# Mutating a nanobody against a GxxExxY protein

The target is a GxxExxY protein from Candidatus Uhrbacteria, possibly a single domain of it, and the binder is a 122-residue nanobody.

Target sequence: MEELSNKADLSYEVVGACFEAYNEVGFGHREKIYYKAIAICLEKRGLTFIQQKRIPVFCHGKKVGDYLVDFLIGDQIILELKVGERFKLNDYKQLKSYLVSFNKPLGLLVRFGEDGVTYTRILPPIQTTPNS

Starting nanobody: QVQLQESGGGLVQAGGSLRLSCAASGNSIRGYDVGWYRQAPGKERELVAGIDRFDVTDYADSVKGRFTISRDNAKNTVYLQMNSLKPEDTAVYYCAVYGEYRGKKPRPLDYWGQGTQVTVSS

All structures and outcomes here are computed predictions, and real binding may differ. Numbering runs sequentially along each chain and follows no antibody scheme.

The nanobody's CDR3 loop lies along a target strand, making backbone hydrogen bonds to Val117, Tyr119 and Thr120, and covers the target's helical Phe19. CDR2 meets target Leu89, Tyr92 and Lys96, while the framework touches target Ile126 and Thr128. This design is the first template, and each variant is built on the best design so far.

## D58S + R102S + K104R

These mutations leave the modelled interaction essentially unchanged. Binder Ser58 keeps the aspartate's contacts with target Ile126 and adds Pro125. Ser102 gives up a salt bridge to target Asp115, while Arg104 gains a hydrogen bond to the backbone of target Glu114. Gains and losses may cancel, and the template stays.

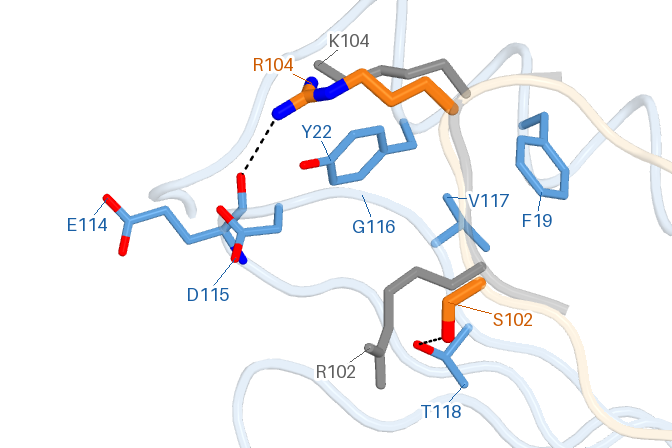
R102S and K104R, with old side chains gray and new ones orange, near target Phe19, Glu114, Asp115 and Thr118 in blue. In every panel, a dashed line is a polar contact in that particular model; the discussion ignores those that don't recur across predictions.

## D33E + L109S + D110H

This variant is less likely to bind, by the model. In the template, binder Leu109 rests against target Tyr119 and Arg121, and Asp110 forms a salt bridge with that arginine, which Asp33 grazes. The variant has no reliable pose, but losing both a hydrophobic contact and a charge pair could explain the result.

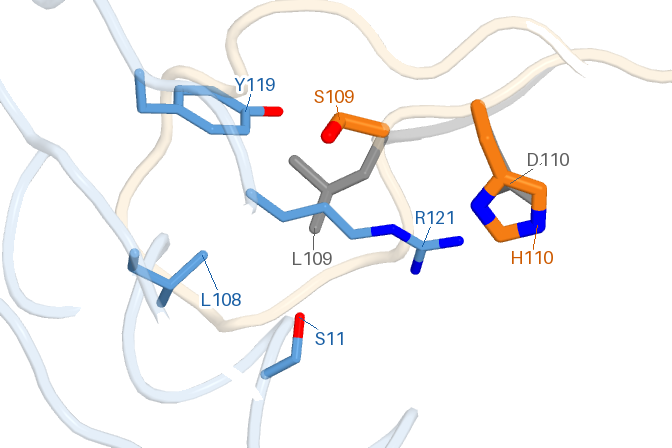
L109S and D110H, laid onto the template's pose, near target Tyr119 and Arg121.

## R102S

With R102S alone, the modelled interaction gets stronger. Binder Arg102 pairs with target Asp115 but also sits near the positive target Arg111. Serine keeps the hydrogen bond to target Thr118 and nestles against it, so relief from repulsion may outweigh the lost salt bridge. This also suggests that D58S, K104R or the pair offset the benefit earlier. R102S enters the template.

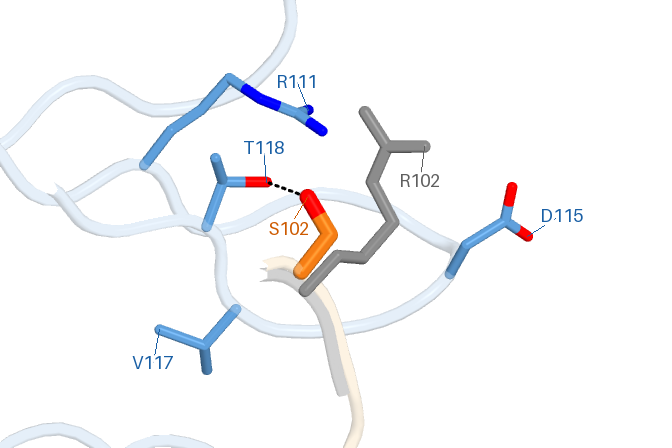
R102S near target Arg111, Asp115 and Thr118.

## V56T + G99W + K104R

By the model, this combination is more likely to bind. Binder position 56 has no lasting target contact either way, and Trp99 keeps glycine's backbone bond to target Thr120. Arg104 trades the lysine's backbone bond to target Asn23 for light contacts around Tyr22 and Asp115.

Elsewhere, binder Asp33 and Leu47 settle onto target Leu123, although Arg53 loses its bond to target Thr120 and Tyr101 its packing against target Phe19. No single mutation can be credited, and all three are carried forward.

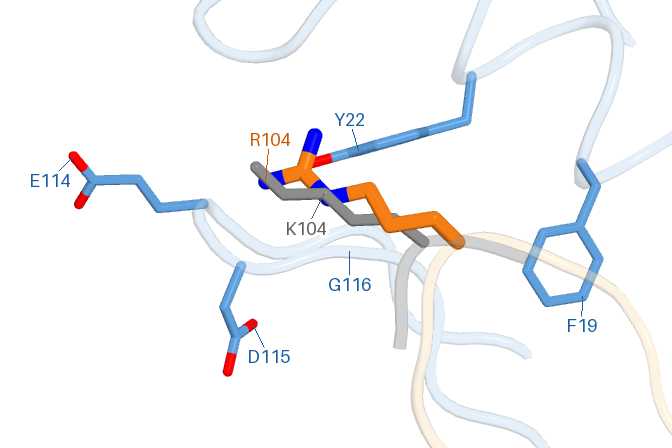
K104R near target Phe19, Tyr22, Glu114 and Asp115.

## D33S + Y59N + L109I

The modelled interaction gets much weaker. In the template, binder Asp33 hydrogen-bonds to the backbone of target Leu123, Tyr59 brushes target Ile126, and Leu109 fits among target Ser11, Val15, Tyr119 and Arg121. Serine may be too short to replace the aspartate, but without a dependable pose the cause stays open.

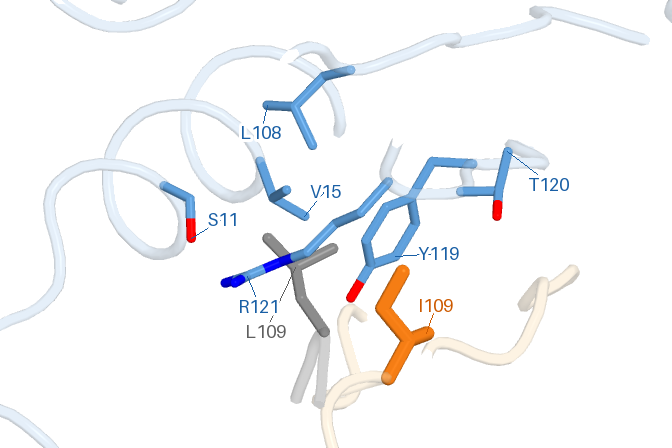
L109I near target Ser11, Val15, Tyr119 and Arg121.

## G35R + G50P + R104G

Binding becomes far less likely, by the model. Binder Gly35 and Gly50 lie just within reach of target Leu123, and Arg104 touches the target lightly. The variant cannot be placed with confidence. Arginine and proline may crowd or distort sites that glycine fits, and a new glycine could loosen CDR3.

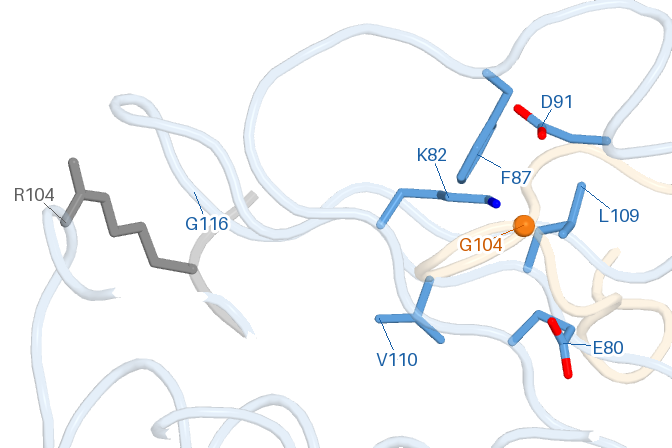
R104G, laid onto the template's pose, with target residues including Lys82, Phe87 and Gly116.

## G35L

This single mutation makes the modelled interaction much weaker. Binder Leu35 only grazes target Leu123, as glycine does, but Asp33 and Leu47 lose their hold on that residue. The added bulk probably disturbs its neighbours, and renewed packing of binder Tyr101 against target Phe19 does not compensate.

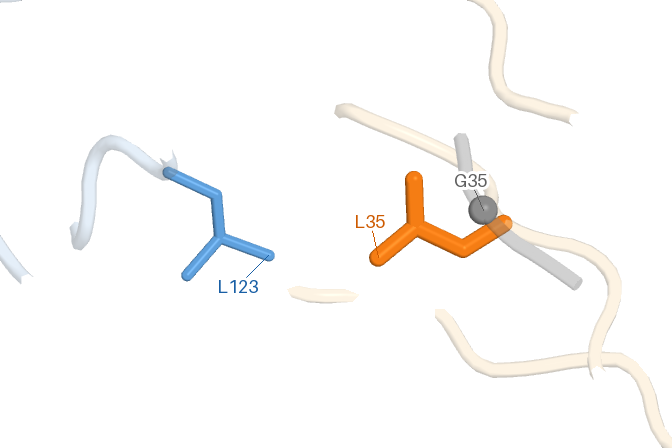
G35L beside target Leu123.

## G50S + P106A + L109R

The model makes this variant less likely to bind. Binder Ser50 stays in faint contact with the target, and Ala106 still meets target Phe19. Arg109, however, leaves the leucine's site around target Val15, Tyr119 and Arg121 for Glu2. A positive charge plausibly suits that partly hydrophobic, partly positive site poorly, though its effect is not isolated.

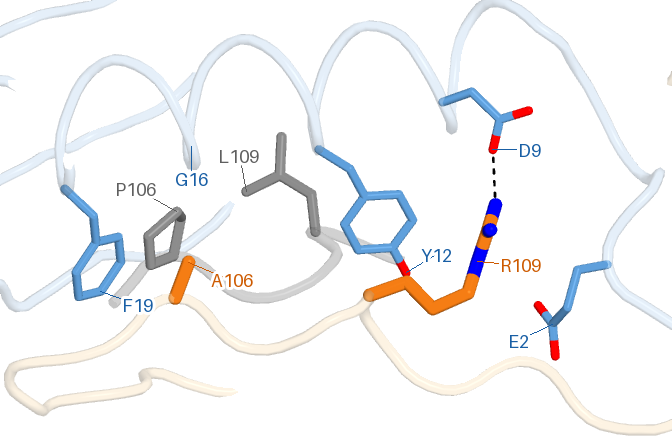
L109R and P106A, with the template laid onto the new pose, near target Glu2, Tyr12 and Phe19.

## W99G + R104K + R107E

Here the modelled interaction weakens sharply. Binder positions 99 and 107 keep their backbone bonds to the target strand, and Lys104 makes only light contact. The pose shifts, however, and binder Asp33 and Leu47 come away from target Leu123. Two mutations restore starting residues and the third reverses a charge, and their effects cannot be separated.

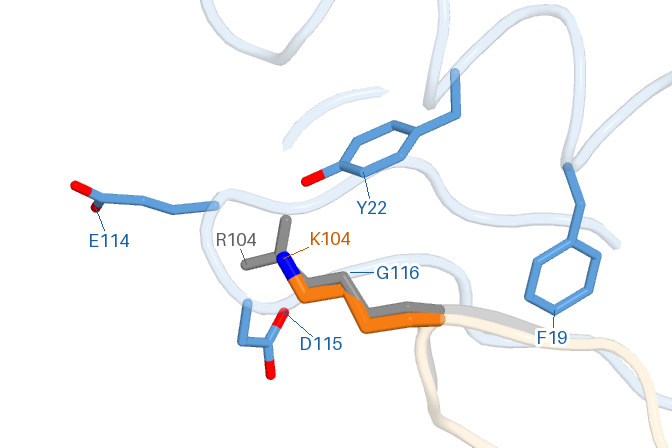
R104K near target Phe19, Tyr22 and Asp115.

## D52E + R53L + L109K

This variant is far less likely to bind, by the model. In the template, binder Asp52 forms a salt bridge with target Lys96, and Arg53 hydrogen-bonds to target Tyr92. Glutamate lengthens the acidic side chain, leucine has no side-chain donor, and Lys109 would bring positive charge near target Arg121. Any of these could hurt, but no trustworthy pose shows which.

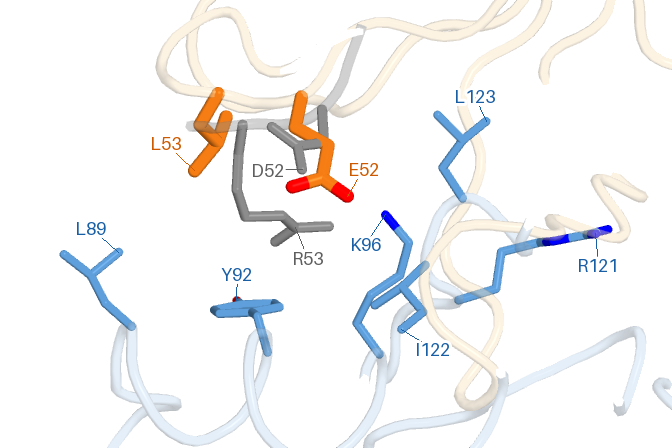
R53L and D52E, laid onto the template's pose, near target Tyr92, Lys96 and Arg121.

## R30S + W99G + L109V

Together, these mutations strengthen the modelled interaction. Binder position 30 has no persistent target contact before or after, and Gly99 keeps the backbone bond to target Thr120, so tryptophan appears dispensable. Val109 gives up target Ser11 and Val15 but stays against Tyr119 and Arg121.

Binder Tyr101 also regains target Phe19, and Arg53 bonds to the backbone of target Arg121. Smaller side chains may let the loops settle better. All three mutations enter the template.

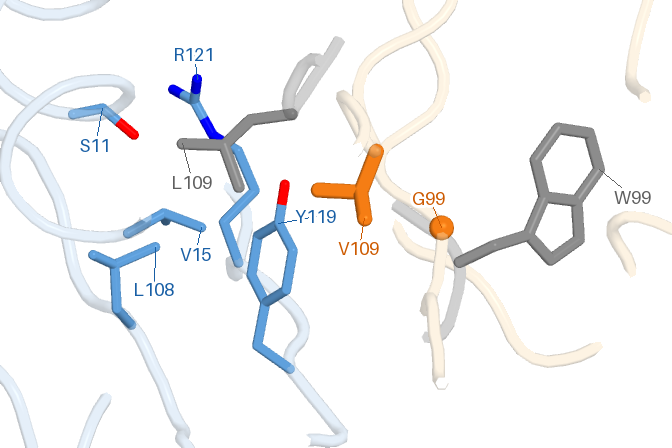
L109V and W99G with target Val15, Tyr119 and Arg121.

## Y101D + S102T + P106R

By the model, binding is now much less likely. Binder Thr102 adds contact with target Asp115, and Arg106 reaches target Tyr12 and Val15. Yet Asp101 loses the tyrosine's packing against target Phe19 and Tyr119, the pose moves, and binder Asp33 and Leu47 release target Leu123. The new contacts apparently cannot replace the lost ones.

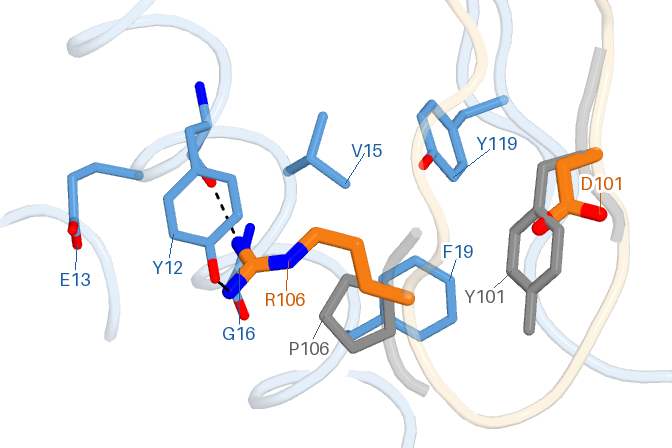
Y101D and P106R near target Tyr12, Phe19 and Tyr119.

## Y101E

On its own, Y101E greatly weakens the modelled interaction. Binder Glu101 retains the backbone bond to target Tyr119 but loses the ring's packing against Phe19 and Tyr119, and contacts with target Leu123 slip again. As with aspartate, a carboxylate seems a poor match for this aromatic surface.

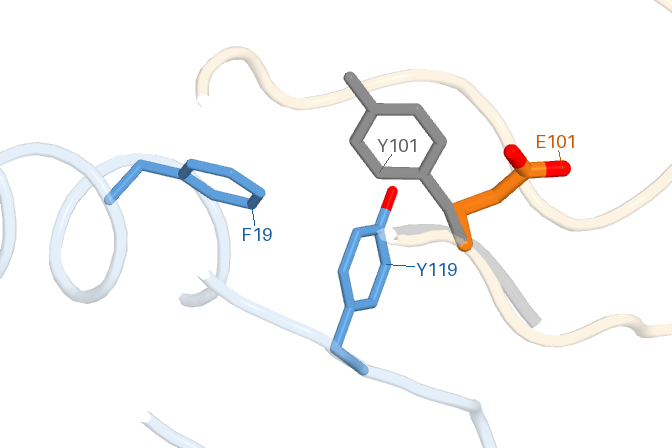
Y101E beside target Phe19 and Tyr119.

## D58N + Y98Q + Y101G

The model finds this variant much less likely to bind. In the template, binder Asp58 touches target Ile126, Tyr98 lies across target Arg121 through Pro124, and Tyr101 covers target Phe19 and Tyr119. No reliable pose emerges, but removing both rings probably strips away important packing.

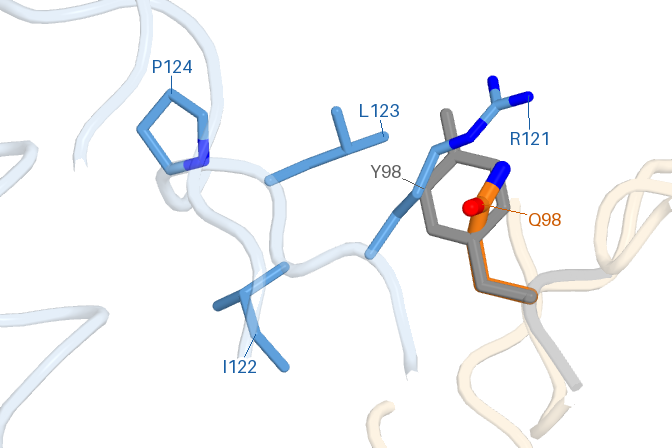
Y98Q near target Arg121, Ile122, Leu123 and Pro124.

## V109Y

The modelled interaction gets far weaker with this mutation. Binder Val109 sits against target Tyr119 and Arg121, whereas tyrosine only skims Tyr119. Elsewhere, binder Glu100 gains a hydrogen bond to target Tyr92, and Arg104 loses one to target Asp115. The ring is probably too large for the site.

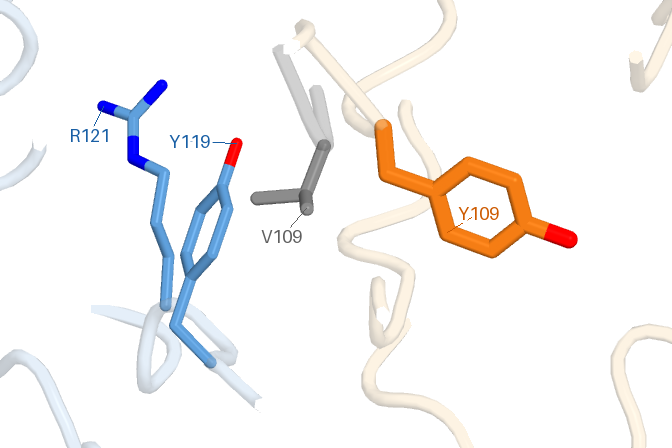
V109Y beside target Tyr119 and Arg121.

## The resulting design

The best design comes from the R30S + W99G + L109V variant. Relative to the start it carries R30S + V56T + R102S + K104R + L109V. By the model, it is far more likely to bind, with a confidently predicted interface.

Final nanobody: QVQLQESGGGLVQAGGSLRLSCAASGNSISGYDVGWYRQAPGKERELVAGIDRFDTTDYADSVKGRFTISRDNAKNTVYLQMNSLKPEDTAVYYCAVYGEYSGRKPRPVDYWGQGTQVTVSS

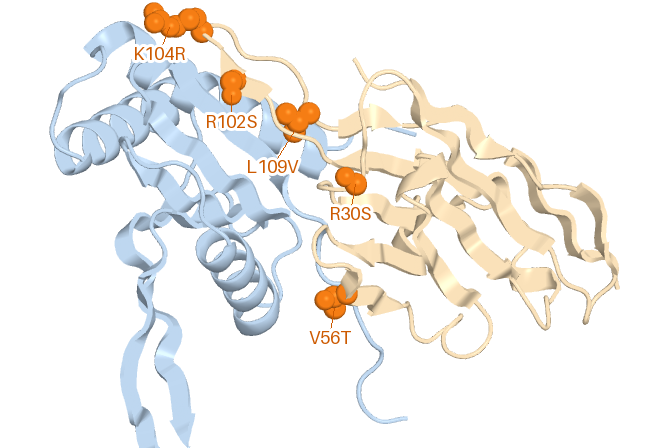
The final complex, with the target pale blue, the binder pale orange and side chains that differ from the start as orange spheres.

## What this target wants from a binder

The predictions favor a CDR3 whose backbone, at positions 99, 101, 103 and 107, bonds to the target strand from Val117 to Thr120. The clearest side-chain preferences in the binder are tyrosine at 101 against target Phe19 and Tyr119, a small, neutral serine at 102 beside target Thr118, and glycine at 35 near target Leu123. Binder position 109 suits valine or leucine, while the similar isoleucine appears only in a combination that fares poorly.

Other contacts are less directly tested. Binder Asp33, Leu47 and Tyr98 surround target Leu123, and predicted binding falls sharply whenever the first two let go. Binder Asp52 pairs with target Lys96, Arg53 and Phe54 cover target Tyr92, and Arg104 bonds to the target backbone at Glu114 and Asp115.

The predictions argue against bulk at binder position 35, an acid at 101, arginine at 102 and a large ring at 109. With less certainty, they also disfavor positive charge at 109.